The surface this binder covers consists of a largely hydrophobic helical stretch, the edge of a neighbouring strand and a few loops. It belongs to the coenzyme Q-binding protein COQ10 START domain-containing protein from Oxalobacter, and the binder is a 63-residue, three-helix minibinder. Every structure here is computed, and every verdict on binding is inferred from those models without any measurement.

Target: MTIVHKSVVLSYSAEQMYALVENIEAYPSFLPWCDSVDVQRDNVNHTAVATISINFCGIRQSFSTCNVNVAPVSIQMRLVRGPFRKLDGRWIFTALNDRQCRVELHLAYEFSHFFLEKLIGPVFDIVTSSLVDSFCERAKKVYG

Starting binder: QLLAALAAALRRLPGRAARLQEFVFGSPREFRRWFRERLRAGATDDEIDAEFRRRYERAERRR

The predicted pose of the binder on its target:
């Protein structure tokens, strides 16, 4: 079981940071590990099924999550399908004032098979532990 | 800076994977041959995983 807990205070609003993280369709444009995404949204129930495709050294993997969105406060992610025995995640955006927020990521995952853990695990651990920083850098490019 | 660090880590990904494949199978070419043979034979993920684990543990005992 791998646990990622990250927290950072940013000079962007909770609405701004929520919007960046919730916009899964943009992930391939700025996350180099992300080949493509497919997002099916339910705007009545505020959920989305996101399928994310990644490519590590010619080893292609994809996974799907069901995301429950509470704008602009949180995004809960649960595993639908993929090479995991467990995958649970939660983004939390806490407004500190009109121009600052705290962004938190709580992520837990375990790969379904030993060979996946050995071949993909070390890189996936780097990617997941760097996710908050990736969105911080994206915010600078998008919002200035 | 962060994207540059992630890009550098991702450029090292073929090297990390290649070193693991070399450690377990002798070369990345041997790993790919082994993997394709198992898929053609209809091996399940569990069967592939069990053989990978066995080879990995053997290689670790030699180190």
């Amino acid at each position: 079981m791998t646990i990622v807990h990250k927290s950072v205070v940013l000079s962007y609003s909770a609405e701004q940071m929520y919007a960046l993280v919730e916009n899964i369709e943009a992930y391939p444009s700025f996350l180099p590990w992300c080949d493509s995404v497919d997002v099916q949204r339910d705007n009545v129930n505020h959920t989305a099924v996101a399928t994310i495709s990644i490519n590590f050294c010619g080893i292609r993997q994809s996974f799907s999550t069901c995301n429950v969105n509470v704008a602009p406060v949180s995004i809960q992610m649960r595993l639908v399908r993929g090479p995991f025995r467990k995958l649970d995640g939660r983004w939390i955006f806490t407004a500190l004032n009109d121009r600052q927020c705290r962004v938190e990521l709580h992520l837990a995952y375990e790969f379904s098979h030993f060979f996946l853990e050995k071949l993909i695990g070390p890189v996936f651990d780097i990617v997941t532990s760097s996710l908050v920083d990736s969105f911080c850098e994206r915010a600078k490019k998008v919002y200035g | 800076q962060l994207l540059a660090a992630l890009a550098a880590a991702l450029r090292r990904l073929p090297g990390r994977a290649a070193r693991l494949q070399e450690f377990v199978f002798g070369s990345p070419r041997e790993f790919r041959r082994w993997f394709r043979e198992r898929l053609r034979a209809g091996a399940t993920d569990d069967e592939i995983d069990a053989e990978f684990r066995r080879r990995y543990e053997r290689a670790e005992r030699r180190r």

Each round makes replacements in the binder and compares the result with the parent, the best design up to that point.

Round 1. Binder Phe31, in helix 2, rests on target Leu119, while Phe52, in helix 3, lies against target Phe114, Phe115 and Leu119. What follows from Phe31 to Ile together with Phe52 to Arg?

Prediction: The modelled interface deteriorates sharply, and the parent stays. The variant finds no reliable placement. Putting a charge among hydrophobic side chains is a plausible cause, although the loss of either ring could contribute.

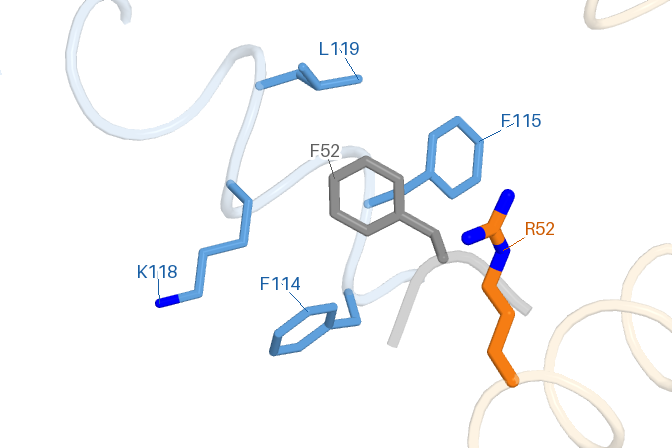
Phe52 to Arg beside target Phe114, Phe115, Lys118 and Leu119, with the old side chain gray, the new one orange and target residues blue. Each close-up shows one of several predicted models, with close polar atoms joined by dashes; the text counts only contacts that most of the models share.

Round 2. Arg11, in helix 1, has no consistent partner on the target. Does Arg11 to Leu matter?

Prediction: The replacement is predicted to be damaging and is dropped. The binder's position becomes uncertain, which the contacts do not explain.

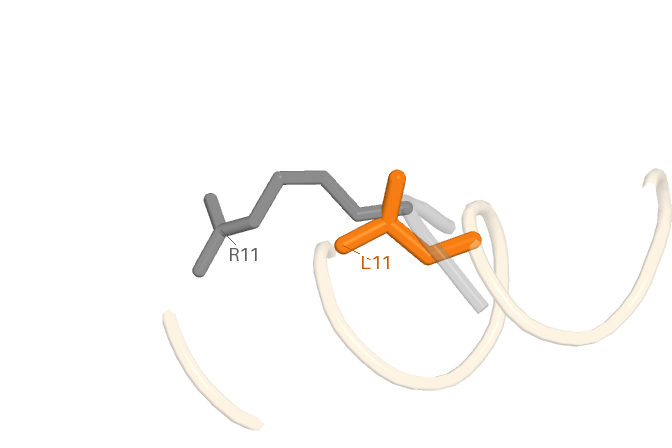
Arg11 to Leu, with no target residue close enough to draw.

Round 3. Leu3, in the opening loop, touches target Glu137, and Ala7, in helix 1, has no regular contact. How do Leu3 to Pro and Ala7 to Thr fare?

Prediction: The modelled interface improves, and both enter the parent. Neither new residue holds the target, but the binder shifts. Leu6 trades target Ser130 for Val127, Leu10 reaches target Phe56, and Leu13 reaches target Ile59, while Ala17 and Phe31 lose contacts. The benefit probably comes indirectly, from how helix 1 sits.

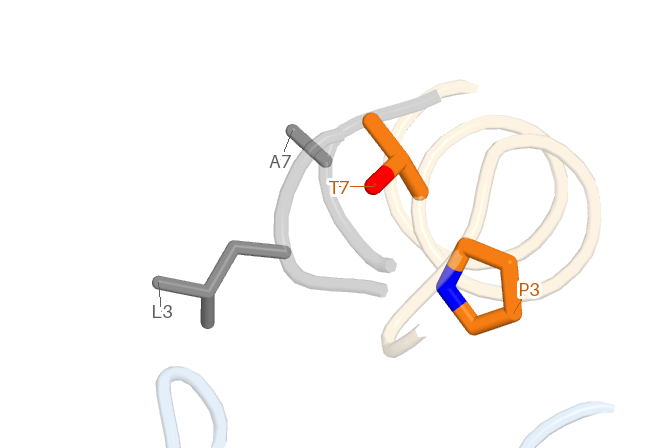
Leu3 to Pro and Ala7 to Thr, with no target residue within drawing range.

Round 4. Leu13, in helix 1, now meets target Phe56, Ile59 and Leu119, and Phe52 meets target Phe114 and Phe115. What about Leu13 to Arg with Phe52 to Leu?

Prediction: Predicted affinity falls steeply, so neither is kept. No convincing complex emerges. Arginine brings charge to an oily patch and leucine offers less surface than a ring, so either could be responsible.

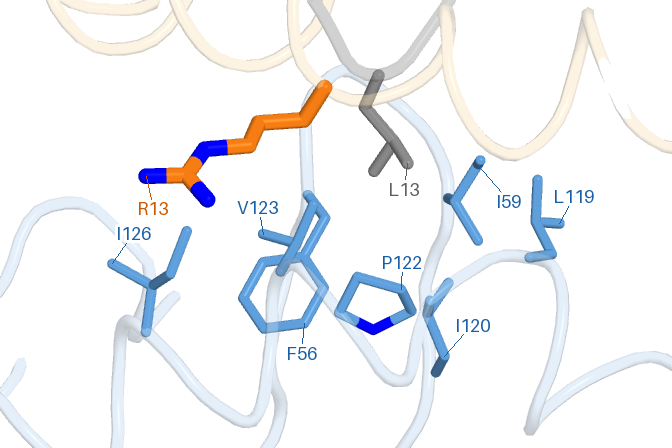
Leu13 to Arg near target Phe56, Ile59, Leu119 and Val123.

Round 5. Asp45, in helix 3, only grazes target His113. What does Asp45 to Asn do?

Prediction: Predicted affinity rises, giving a new parent. Asn45 hydrogen-bonds to target Gln61 and lies against target His113 and Phe115. As the binder resettles, Phe31 recovers target Leu119 and Ile48 recovers target Phe115, though Leu10 and Leu13 give up some packing. A neutral amide can both donate and accept hydrogen bonds, and probably suits this spot beside a ring better than an acid does.

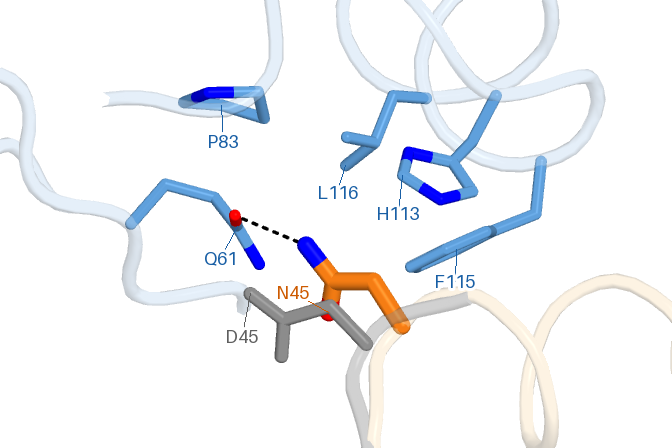
Asp45 to Asn with target Gln61, His113 and Phe115.

Round 6. In helix 1, Ala9 has no steady partner and Leu20 touches target Lys118 and Leu119. In helix 3, Arg53 and Tyr56 both touch target Phe114. What comes of Ala9 to Gln, Leu20 to Val, Arg53 to Lys and Tyr56 to Trp together?

Prediction: The set is predicted to be advantageous, and all four carry forward. Gln9 reaches target Ile126, Trp56 spans target Phe114 and Lys118, and Val20 and Lys53 keep their predecessors' partners. The longer glutamine and broader tryptophan may cover more surface, but no single replacement can be credited.

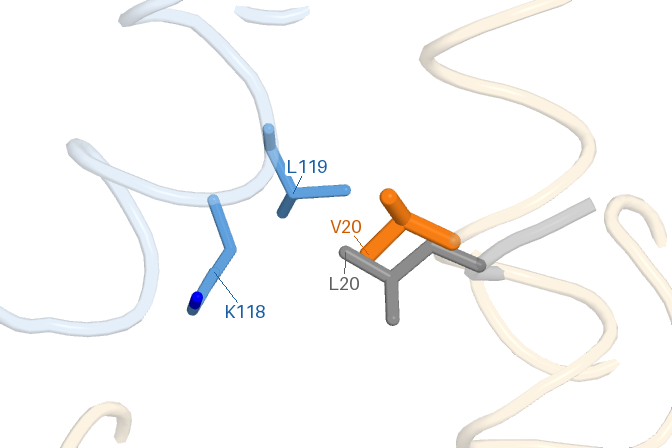
Leu20 to Val next to target Lys118 and Leu119.

Round 7. Asp49, in helix 3, sits against target His113, Phe114 and Phe115 and hydrogen-bonds to the backbone of both phenylalanines. What is the effect of Asp49 to Asn?

Prediction: The modelled interface deteriorates markedly, and Asp49 stays. Asn49 makes the same contacts, and only the packing of binder Phe35 on target Phe115 disappears, so contacts say little here. Backbone NH groups are exposed at the start of a helix, and a carboxylate probably caps them better than a neutral amide.

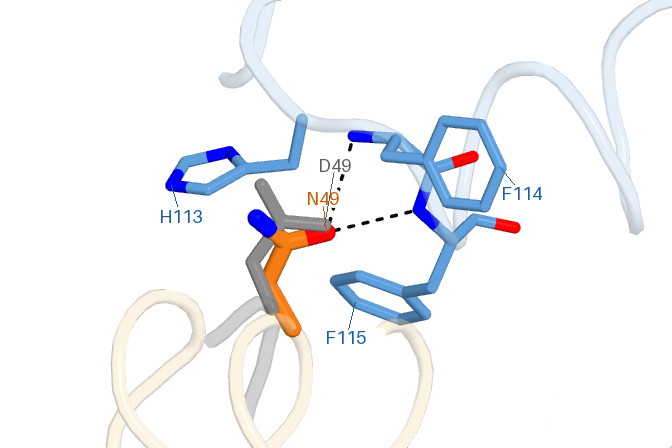
Asp49 to Asn at target His113, Phe114 and Phe115.

Round 8. Ala17, in helix 1, brushes target Cys57 and Leu119, while Phe52 contacts target Phe114, Phe115, Lys118 and Leu119. How does Ala17 to Val with Phe52 to Val compare?

Prediction: The pair is predicted to be severely damaging and is discarded. Val17 settles against target Cys57, but Val52 reaches only the two phenylalanines. Valine seems too short to fill the site, though its effect is not isolated.

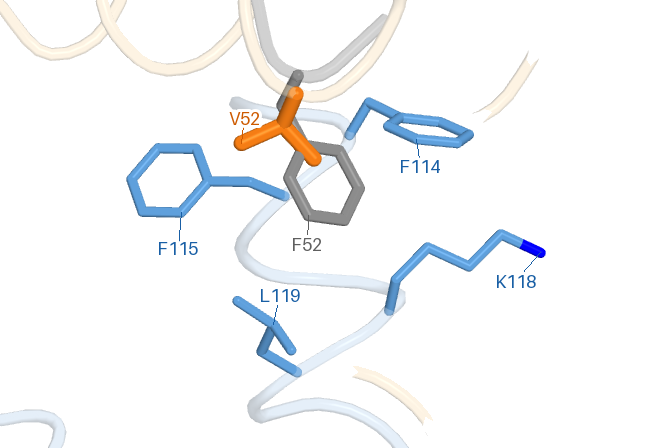
Phe52 to Val among target Phe114, Phe115, Lys118 and Leu119.

Round 9. In helix 1, Leu13 lies on target Val123 and Ile126, and Pro14 on target Cys57. What happens with Leu13 to Pro and Pro14 to Val?

Prediction: The modelled interface improves, and this becomes the parent. Pro13 contacts target Pro122 and Val123, while Val14 only skims target Cys57 and Val123. Leu2 gains target Pro32, Leu6 leaves target Ser130, and Val20 leaves target Lys118. Moving the proline may reshape the helix to fit the target better.

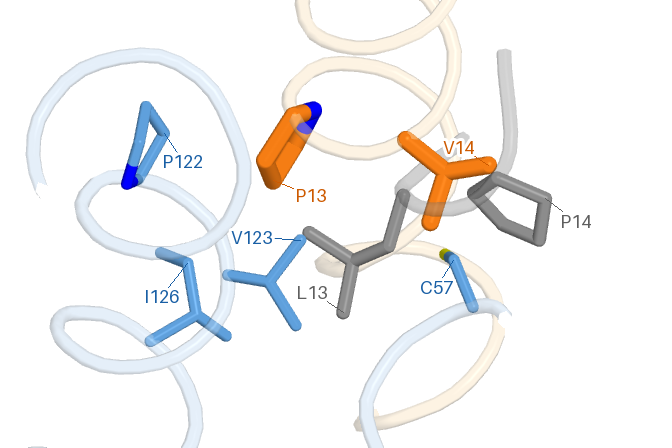
Leu13 to Pro and Pro14 to Val near target Cys57, Pro122, Val123 and Ile126.

Round 10. Asp49 still touches target His113 and bonds to the backbone of target Phe114 and Phe115. How does Asp49 to Ile fare?

Prediction: Predicted affinity falls a long way, and the parent stands. The model cannot place this variant with confidence. Isoleucine's side chain accepts no hydrogen bonds, so it would leave those backbone groups unsatisfied.

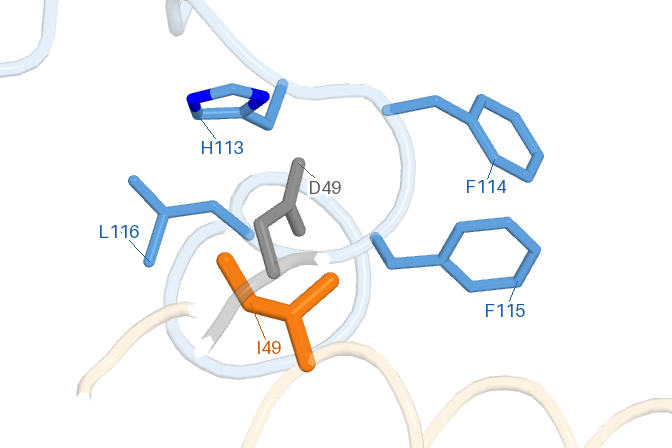
Asp49 to Ile beside target His113, Phe114, Phe115 and Leu116.

Round 11. With the same aspartate and the same target partners, what about Asp49 to Gln?

Prediction: This is predicted to be highly damaging and is set aside. No dependable binding arrangement appears. Glutamine is polar, but longer and uncharged. Taken with asparagine and isoleucine, it suggests that the site needs negative charge, perhaps at aspartate's short reach.

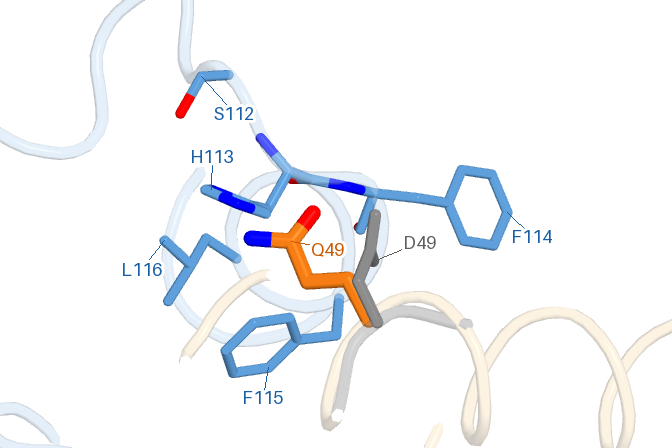
Asp49 to Gln alongside target Ser112 through Leu116.

Round 12. Pro13 touches target Pro122 and Val123, and Ala17 touches target Leu119. What results from Pro13 to Ala with Ala17 to Phe?

Prediction: The pair is predicted to be tolerated, with essentially no change, so the parent is retained. Ala13 keeps both partners, and Phe17 adds target Cys57 and Ile59. Leu6 and Gln9 regain contacts while Leu2 and Gln21 lose theirs, so gains and losses may cancel.

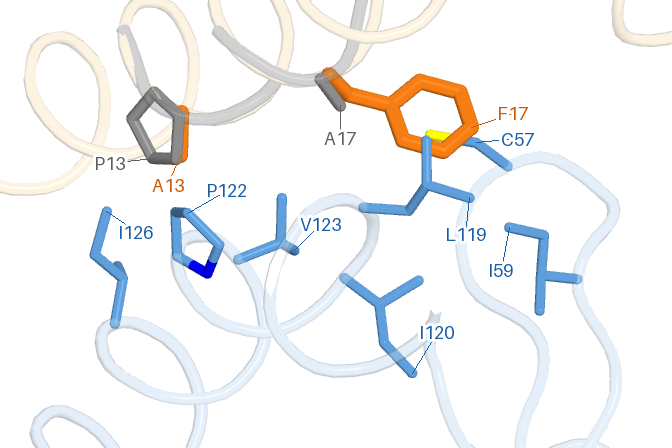
Pro13 to Ala and Ala17 to Phe near target Cys57, Ile59, Leu119, Pro122 and Val123.

Round 13. Leu2, in the opening loop, touches target Pro32. In helix 3, Asn45 bonds to target Gln61 and meets His113 and Phe115, Ile48 rests on target Phe115, and Lys53 on target Phe114. What follows from Leu2 to Ala, Asn45 to Glu, Ile48 to His and Lys53 to Glu?

Prediction: The modelled interface deteriorates badly, and none is adopted. Ala2 and His48 have no lasting contacts, Glu45 keeps only target His113, and Glu53 stays on target Phe114. Elsewhere, Val14 gains target Val123 and Phe35 loses target Ile59. Losing the Gln61 bond and the cover over Phe115 probably hurts, but the blame cannot be divided.

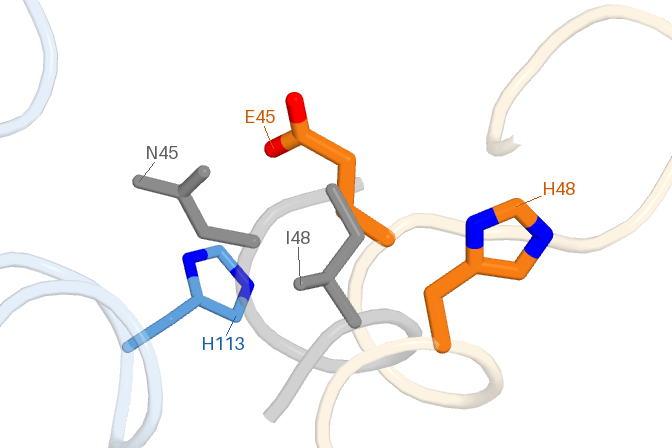
Asn45 to Glu and Ile48 to His with target His113.

Round 14. Val14 lightly touches target Cys57 and Val123, and Phe52 sits among target Phe114, Phe115, Lys118 and Leu119. How do Val14 to Ala and Phe52 to His compare?

Prediction: Predicted affinity falls sharply, leaving the parent in place. The variant has no well-defined position on the target. Histidine's smaller, more polar ring is the likelier cause, though Ala14 may contribute.

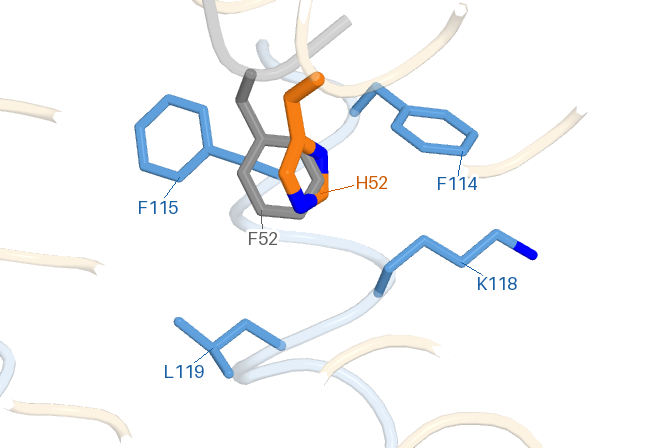
Phe52 to His facing target Phe114, Phe115, Lys118 and Leu119.

Round 15. Gln21, in helix 1, leans on target Leu119. What does Gln21 to Phe do?

Prediction: It is predicted to be strongly damaging and is not kept. Phe21 still touches target Leu119, but Ala17 loses that contact and Asn45 loses its bond to target Gln61. The bulky ring may nudge the binder out of register.

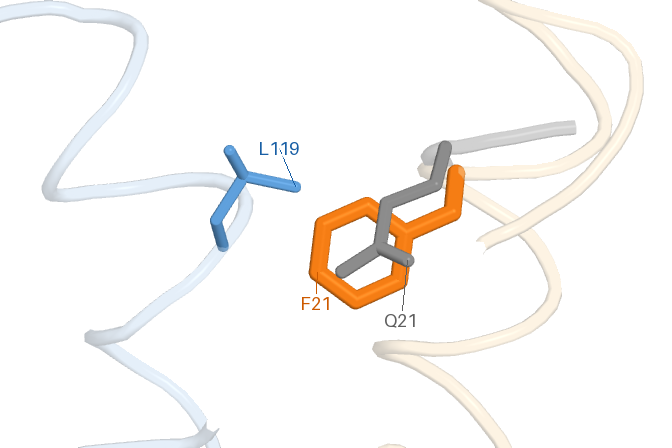
Gln21 to Phe against target Leu119.

Round 16. Phe52 remains against target Phe114, Phe115, Lys118 and Leu119. What is the effect of Phe52 to Glu alone?

Prediction: The modelled interface deteriorates drastically, so Phe52 stays. No trustworthy complex forms. Burying an acid among these hydrophobic groups presumably costs more than pairing with target Lys118 could repay.

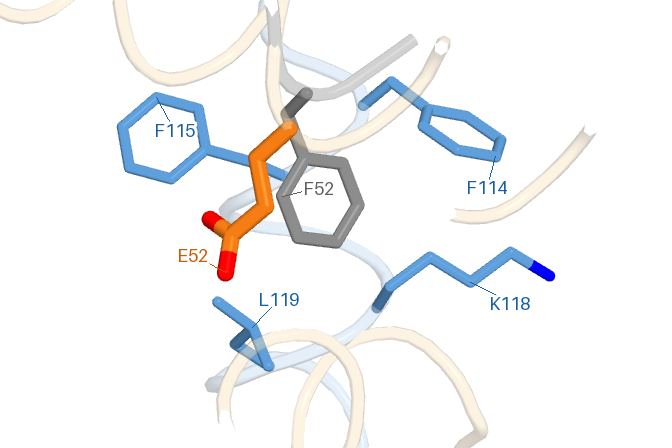
Phe52 to Glu near target Phe114, Phe115, Lys118 and Leu119.

Round 17. Phe35, in helix 2, contacts target Ile59 and Phe115. How does Phe35 to Tyr fare?

Prediction: Predicted affinity rises, and the replacement is kept. Tyr35 gives up target Phe115, stays on target Ile59 and hydrogen-bonds to target Gln61. The added hydroxyl appears to suit this boundary between hydrophobic and polar surface.

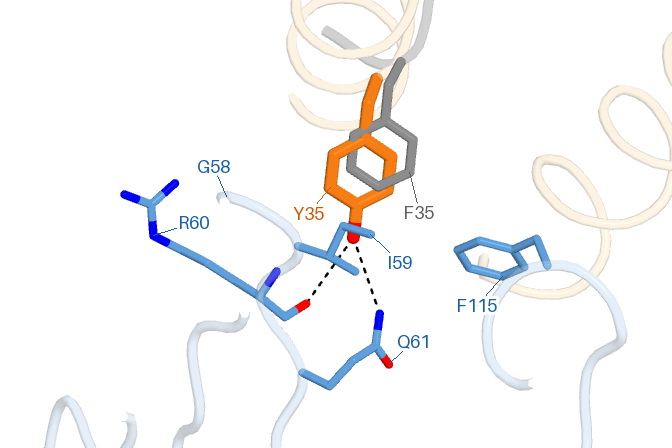
Phe35 to Tyr beside target Gly58 through Gln61 and Phe115.

This last variant is the overall best. It combines the replacements from rounds 3, 5, 6, 9 and 17, and its confidently modelled interface is predicted to be far better than the starting one.

Final binder: QLPAALTAQLRRPVGRAARVQEFVFGSPREFRRWYRERLRAGATNDEIDAEFKRRWERAERRR

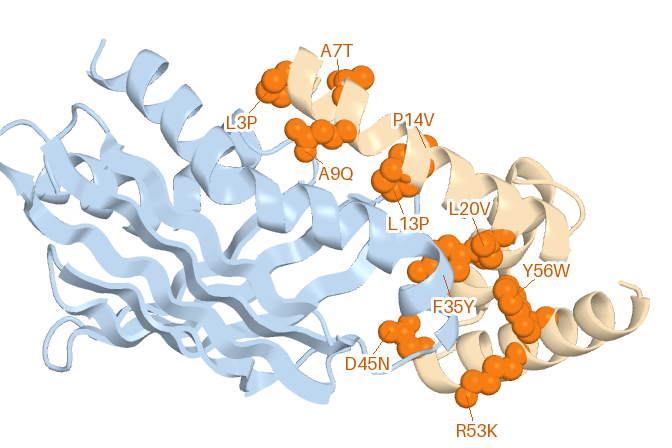
The final complex, with the target pale blue, the binder pale orange and side chains that differ from the start as orange spheres.

For this target, the predictions favor a binder anchored by helix 3. Asp49 supplies a carboxylate to the backbone of target Phe114 and Phe115, and Phe52 sets a large nonpolar ring among those residues, Lys118 and Leu119. Binder Asp46, Ile48, Lys53 and Trp56 surround this core. Target Gln61 is well served by neutral hydrogen-bonding partners, Asn45 and Tyr35. Binder Phe31 covers target Ile59 and Leu119, while helix 1 lays mostly nonpolar side chains along target Leu119 to Ile126 and allows some variation at positions 13 and 17.

The predictions argue against neutral residues at binder position 49, an acid at 52, phenylalanine at 21 and leucine in place of Arg11. Other substitutes for Phe52 also fare poorly, though each comes paired with a second replacement.